# Designing a minibinder against NrdI

The target is the protein NrdI from Pseudomonadota.

Target sequence: MTRWVYYSSRSGNTEKLLRQAGLPALRIPQEVDAPMPAVDGPFVLVTPSFGDSTGKGAVPKPVIRFLNDPQRRQWLRAVVGCGDRNFGALFAQASEVVARKCGVPLLLRIEMSGTARDWQRLQAIDQHFSEHFEFSAFQASP

Starting binder sequence: MKELLKKYAAFIRLIFKLHGPDFALEKASKAFLQAHGIDPKAFKGELKKRFKKVYEKEKKKFLAQ

Predicted starting complex, target first:
């Protein structure tokens, strides 16, 4: 069903991005005690960056909690980052951290809720993964 | 090998659509391997030669549009 999982901060930019791109997606909840969405197949993660000026704590805690479960993490195939380019070198830093730690590629960095071209790029990623990554976790395991 | 190279070609076309044709061979190839659960250190020897051949073909096609 869903090939997209996202976290969206209070601003709602990440949620708006996926909605405008027309991509069904599972939301990682903000609340500590909210149940995490179930994943049952390959997915791409979309995450904003929480960068303070020191770069500490860039990855949102809900994203960390979501990916700490190996049963969910095994399905991660790629990351897309969101952020504000005014943060300079910290722009989309959370997605870089996740990609490095989980051993998956960072495919795209998008400012705020994106442009129509960004939506088209997300749609291209969606089409590619539906055609070429419908393989189960078996391919990712070995 | 033939199916892997077909998927690689499609991934390179995606990468060029997202980032343009100047996206480096090594970065694109290692990203492909990671997305398929393959150690990016496998990008050596014969695999590298075959990926390079496909990459250059796809780059030429993209630039000709």

Every structure and binding outcome described here comes from computational prediction, not from measurement.

1. What happens when the binder's histidines, one in helix 1 and one in helix 2, are replaced in H19M/H36N? Result: the variant ranks far lower than the starting design, which remains the parent. In the parent, H19 hydrogen-bonds to the backbone of target L107 and lies against L108, while binder H36 rests on target F133. The variant cannot be placed on the target with confidence. Methionine lacks histidine's ring nitrogens, so a lost hydrogen bond is a plausible cause, but either mutation could be responsible.

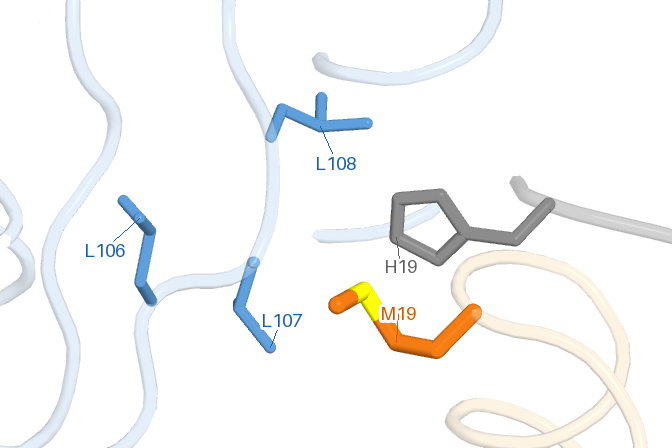
H19M is shown with the old side chain in gray, the new one in orange, and target L106, L107 and L108 in blue. Dashes in these pictures mark polar contacts in a single prediction; the text goes by what most predictions agree on, which may be fewer bonds.

2. How does the binder fare with K7Q/H36Y? Result: it is expected to be a stronger binder, and it becomes the parent. In helix 1, K7 leans on target F135, whereas Q7 hydrogen-bonds to target S136. Position 36 trades its contact with target F133 for packing against F129 and S136 and a hydrogen bond to H128. Tyrosine's longer reach and terminal hydroxyl seem suited to this mix of aromatic and polar residues, although the gain cannot be assigned to either mutation alone.

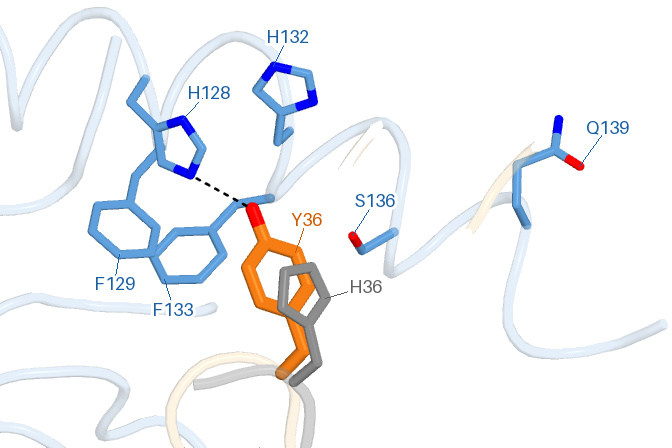
H36Y is shown among target H128, F129, H132, F133 and S136.

3. What does A35M, a longer side chain in helix 2, do? Result: the variant ranks higher and is carried forward. The parent's A35 touches target P105 and F129. M35 keeps both and also reaches target R77. Methionine is flexible and nonpolar, so it probably fills space that alanine's methyl group leaves open.

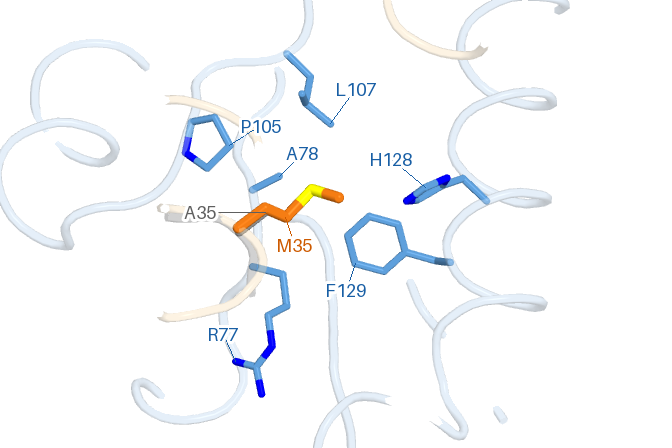
A35M is shown with target R77, P105 and F129.

4. What if E3F/M35E removes a negative charge from helix 1 and places one in helix 2? Result: this variant is far inferior by the score, and the parent stays. Binder E3 touches target F135, but F3 finds no lasting partner. E35 still meets target P105 and F129, yet loses R77 despite their opposite charges. Elsewhere, binder H19 gains target L108 and binder A31 loses target P105. Holding a carboxylate against nonpolar residues is likely to be costly, though E3F may contribute too.

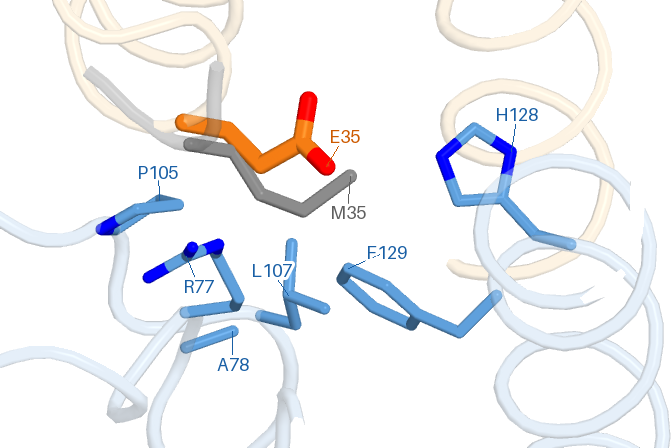
M35E appears beside target R77, P105 and F129.

5. Does I38L/R50E, in a binder loop and helix 3, make a difference? Result: the variant is superior by the score and becomes the new parent. Neither position makes a persistent contact with the target before or after mutation, so the contacts do not explain the gain. An effect on the binder's own fold or overall charge is possible.

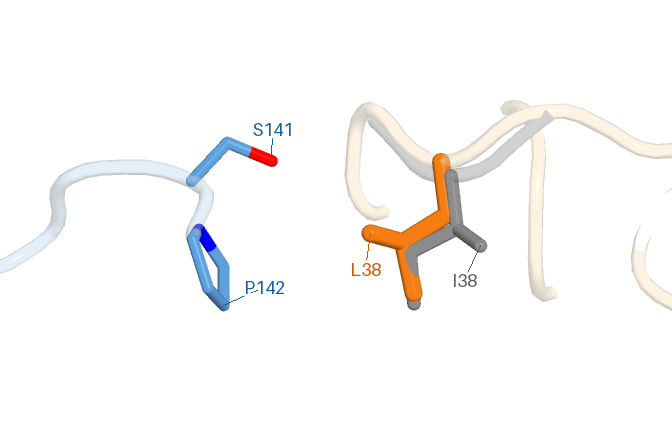
I38L is drawn with target S141 and P142.

6. What comes of giving a loop glycine a side chain, with G37L? Result: the variant ranks about level with the parent and is not kept. G37 has no stable contact with the target, while L37 settles against target R77. An added contact does not necessarily improve a design; here its benefit may be offset by the loss of glycine's backbone freedom.

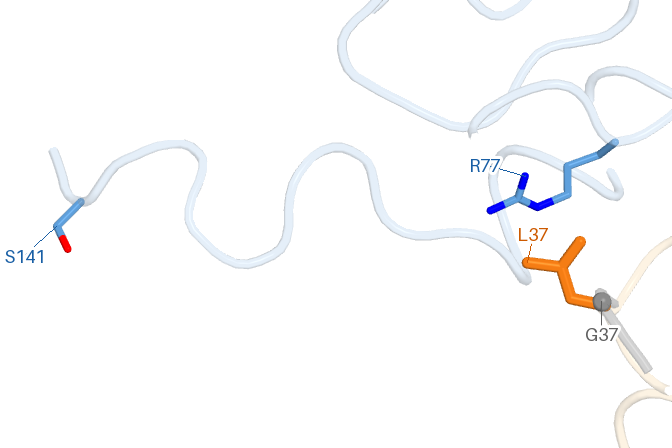
G37L is shown with target R77 and S141.

7. How does helix 2 respond to Q34M/Y36K? Result: a much weaker binder is expected, so the parent stands. M34 keeps the contacts of Q34 with target G103 and V104, and adds P105. In the current parent, Y36 hydrogen-bonds to target H128 and lies against F133, whereas K36 holds on to nothing consistently. Losing the tyrosine's interactions is the likelier cause, although the mutations are not tested separately.

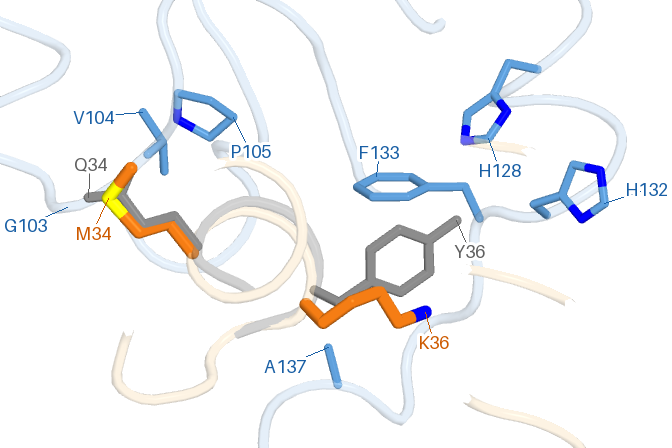
Q34M/Y36K is shown with target G103, V104, P105, H128 and F133.

8. What is the effect of L18M/Q34R? Result: the variant ranks lower and is set aside. Like L18 in helix 1, M18 packs against target R121 and I125 and makes a backbone hydrogen bond to R121; it also reaches target L108. R34 retains target G103 and V104, and binder K17 gains a contact with target A124. With the old partners preserved, the contacts offer no clear reason for the decline.

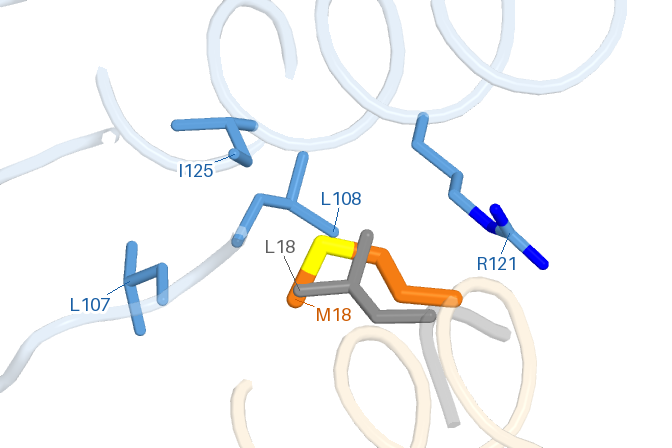
L18M appears with target L107, L108, R121 and I125.

9. What about branched aliphatic residues side by side, in M35L/Y36I? Result: the variant is inferior to the parent by the score and is dropped. The parent's M35 now touches target F133 as well as R77, P105 and F129, and L35 keeps all but F133. I36 makes no sustained contact, giving up target H128 and F133. Binder H19 gains target L108, while binder A31 loses target P105. Nonpolar character alone appears insufficient for this pair of positions.

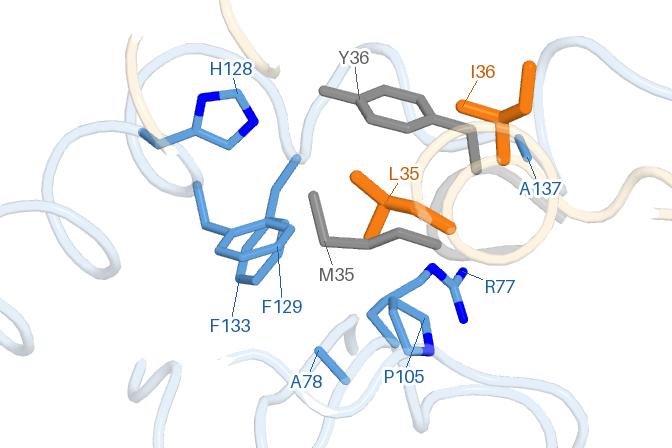
M35L/Y36I is drawn with target R77, P105, H128, F129 and F133.

10. How does A10R, which puts a long charged side chain on helix 1, compare? Result: it is expected to be a weaker binder, and alanine stays. A10 sits against target H132. R10 instead packs against target H128 and E131, with a hydrogen bond to the H128 backbone and a salt bridge to E131. Binder E3 and Q7 pick up target F133 and binder L4 picks up target F135, but M35 loses its hold on F133. The new polar bonds, which compete with water, may not repay the disturbed packing.

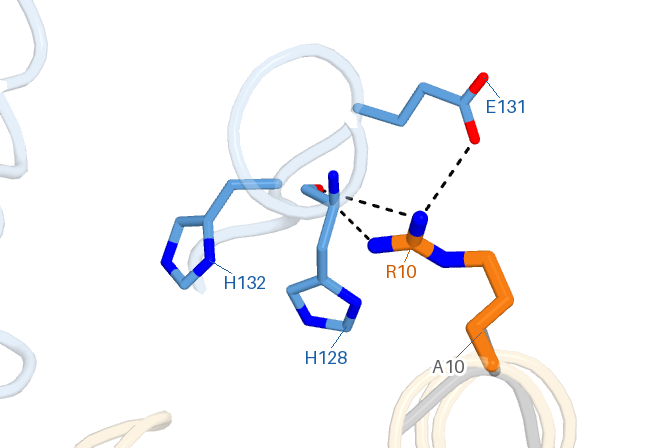
A10R is shown with target H128, E131 and H132.

11. Where does Q7L/M35I place? Result: it ranks lower than the parent, which is retained. In this parent Q7 only grazes target H128 and H132, and L7 makes firmer contact with H132. I35 keeps target R77, P105 and F129 but, like leucine, misses F133. This hints that methionine's unbranched reach matters, though an effect of Q7L cannot be excluded.

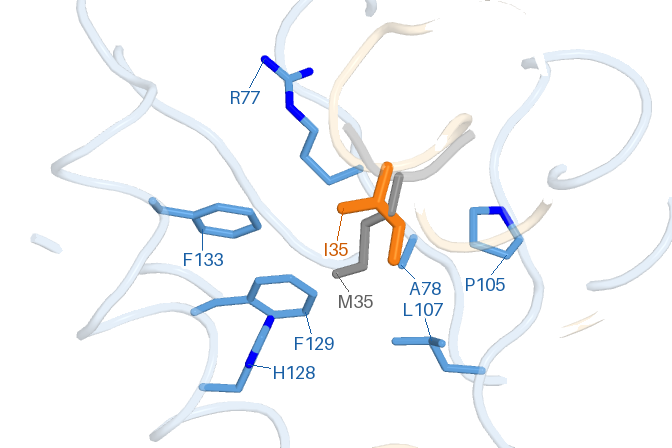
M35I appears among target R77, P105, F129 and F133.

12. What happens with a nonpolar replacement at position 10, A10I? Result: the variant is far inferior by the score and is discarded. I10 touches target H132 just as A10 does, and binder K17 gains a backbone hydrogen bond to target R117, so the contacts do not account for the drop. Since arginine and isoleucine each do worse as single mutations, the position probably favors a small residue. Isoleucine's branching next to the backbone may also suit the helix less well.

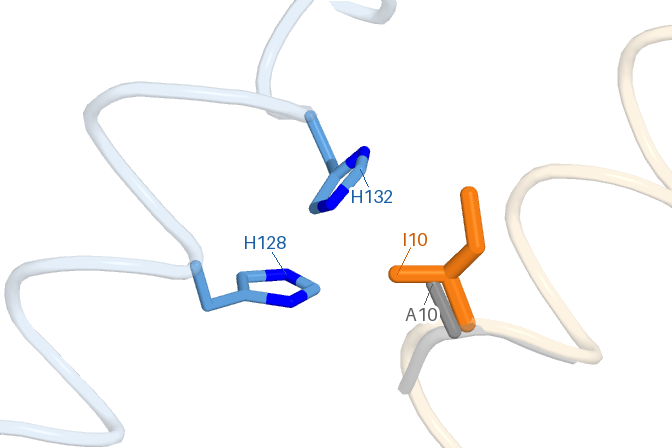
A10I is shown beside target H128 and H132.

13. What follows from K17E/Y36H, which reverses a charge in helix 1 and restores the starting histidine? Result: weaker binding is expected, and the parent is unchanged. Position 17 is marginal either way, with lysine brushing target R117 and A124 and glutamate brushing R121 and A124. H36 keeps the packing against target F133 but lacks the hydrogen bond to H128. That suggests a role for the tyrosine hydroxyl, although the charge reversal may also count.

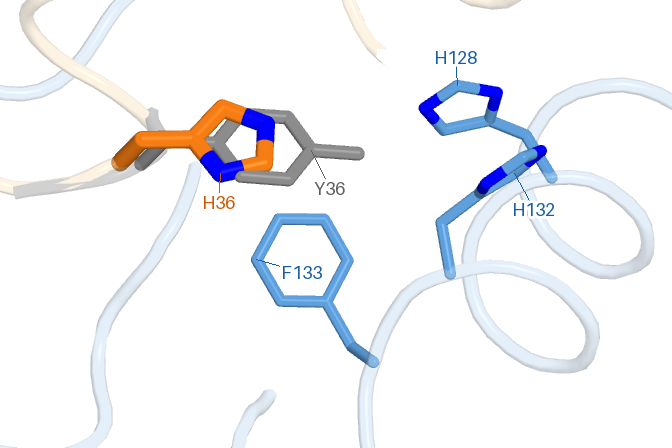
Y36H is drawn with target H128, H132 and F133.

14. How does F11Y/M35V fare, adding a hydroxyl in helix 1 and shortening a side chain in helix 2? Result: it ranks far lower and is not adopted. F11 packs against target L107 and H128, while Y11 only skims these and P105. V35 retains just target P105. The binder shifts on the target, with Y36 losing both its hydrogen bond to target H128 and its contact with F133, and Q7 meeting target F135. Loosened packing at either mutated position could plausibly unseat the rest.

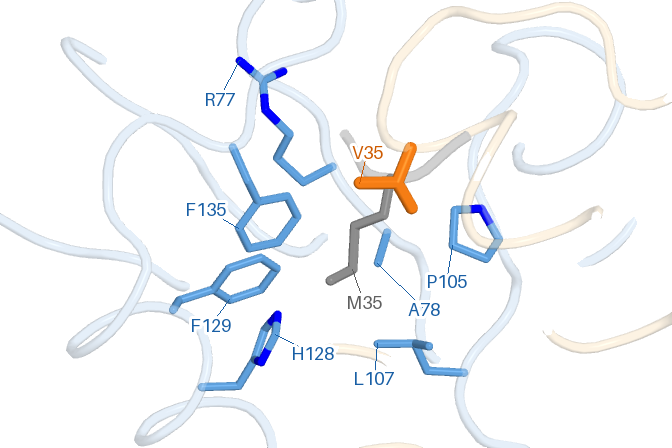
M35V is shown with target R77, P105, L107, H128 and F129.

15. What does Y36M do on its own? Result: the variant is expected to be a much weaker binder, so tyrosine stays. M36 lies against target F135 and F138, abandoning the tyrosine's hydrogen bond to H128 and its contact with F133. The neighboring binder residue M35 loses target F133 as well. This single mutation isolates the importance of Y36 and suggests that a flexible nonpolar chain cannot replace its ring and hydroxyl.

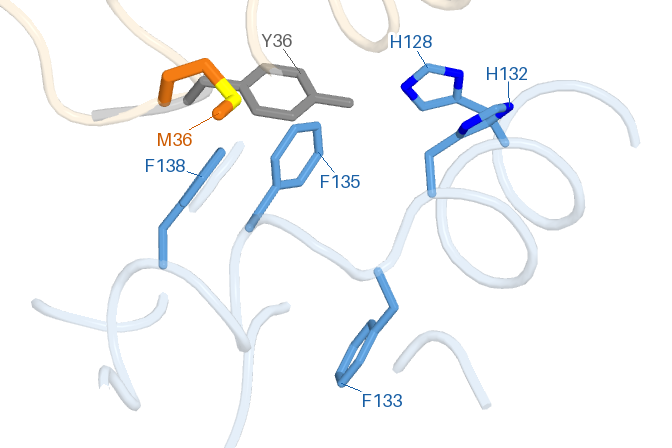
Y36M appears with target H128, F133, F135 and F138.

16. What is the outcome of a modest enlargement in helix 2, A31V? Result: the parent is far superior by the score and is kept. Both alanine and valine touch target P105. With valine, however, binder F11 loses target L107 and binder Q34 loses target V104. The extra bulk probably acts as a wedge, holding nearby side chains away from their partners.

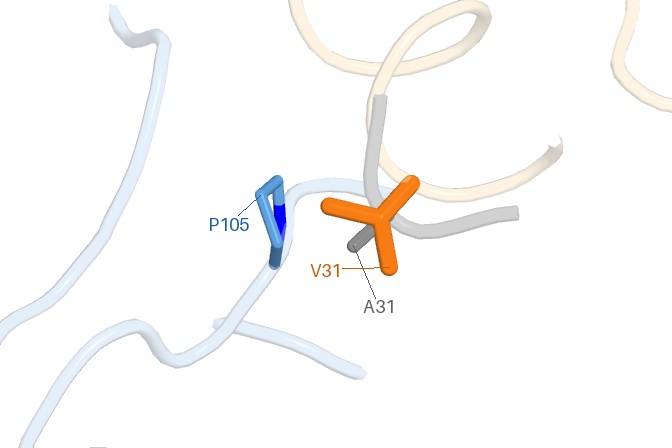
A31V is shown with target P105.

17. What if larger aromatic side chains are introduced with Y36W/L38F? Result: the variant ranks far below the parent and is not carried forward. W36 rests on target F135 in place of F133 and makes no hydrogen bond to H128, and binder M35 again loses target F133. Loop position 38 has no lasting target contact with either residue. Tryptophan may be the wrong shape for the tyrosine's site, though F38 could also affect the binder's fold.

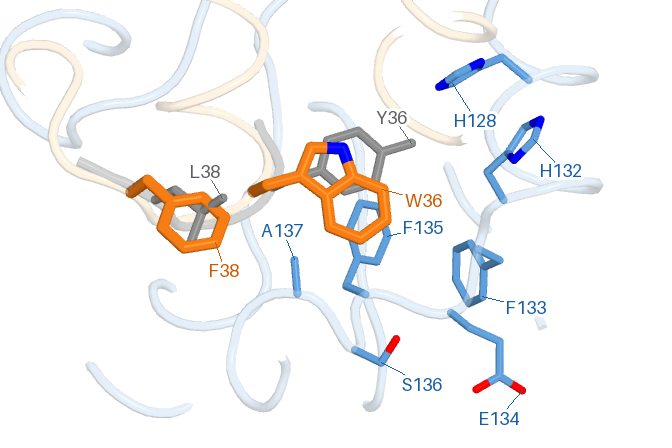
Y36W/L38F is drawn with target H128, H132, F133 and F135.

18. How does helix 1 take the nonpolar exchanges F11I/L18M? Result: a far weaker binder is expected, and the parent stays. The parent's F11 contacts target L107 and H128, and its L18 contacts target R121 and I125. The variant has no reliable predicted placement, so its contacts cannot be compared. Because M18 keeps its partners in variant 8, losing the F11 ring is the more likely cause, though this is not isolated.

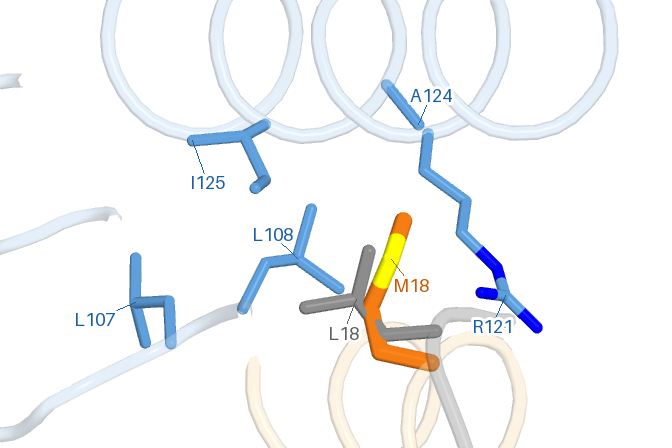
L18M is shown among target L107, L108, R121, A124 and I125.

The best design overall is variant 5, which carries K7Q/A35M/H36Y/I38L/R50E. It ranks far higher than the starting design, and its interface is predicted with confidence.

Final binder sequence: MKELLKQYAAFIRLIFKLHGPDFALEKASKAFLQMYGLDPKAFKGELKKEFKKVYEKEKKKFLAQ

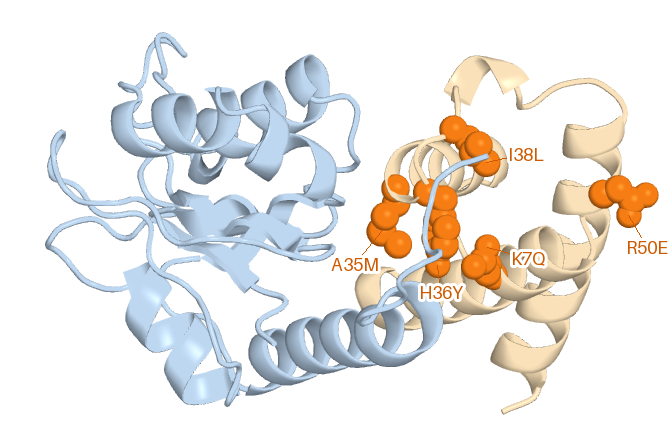
The whole final complex is shown with the target in pale blue, the binder in pale orange, and side chains that differ from the start as orange spheres.

Against NrdI, the predictions favor a largely nonpolar face built from binder helices 1 and 2. On helix 1, they favor a small alanine at position 10 against target H132, and phenylalanine at 11 against target L107 and H128. The best design also keeps L14, never varied, against target A124, I125 and H128, along with L18 against target R121 and I125. Its H19 supplies a hydrogen bond to the backbone of target L107.

On helix 2, the predictions favor alanine at 31, close against target P105, with Q34 retained beside target G103 and V104. Position 35 does best with a long, flexible methionine spanning target R77, P105, F129 and F133. Position 36 does best with tyrosine, which both packs against target F133 and hydrogen-bonds to H128.

The clearest things to avoid, each shown by a single mutation, are extra bulk at binder positions 10 and 31 and the loss of Y36. Paired mutations also argue, less directly, against replacing F11 or H19 and against a charged or branched residue at 35. The predictions appear to reward preserving this close fit more than adding contacts around it.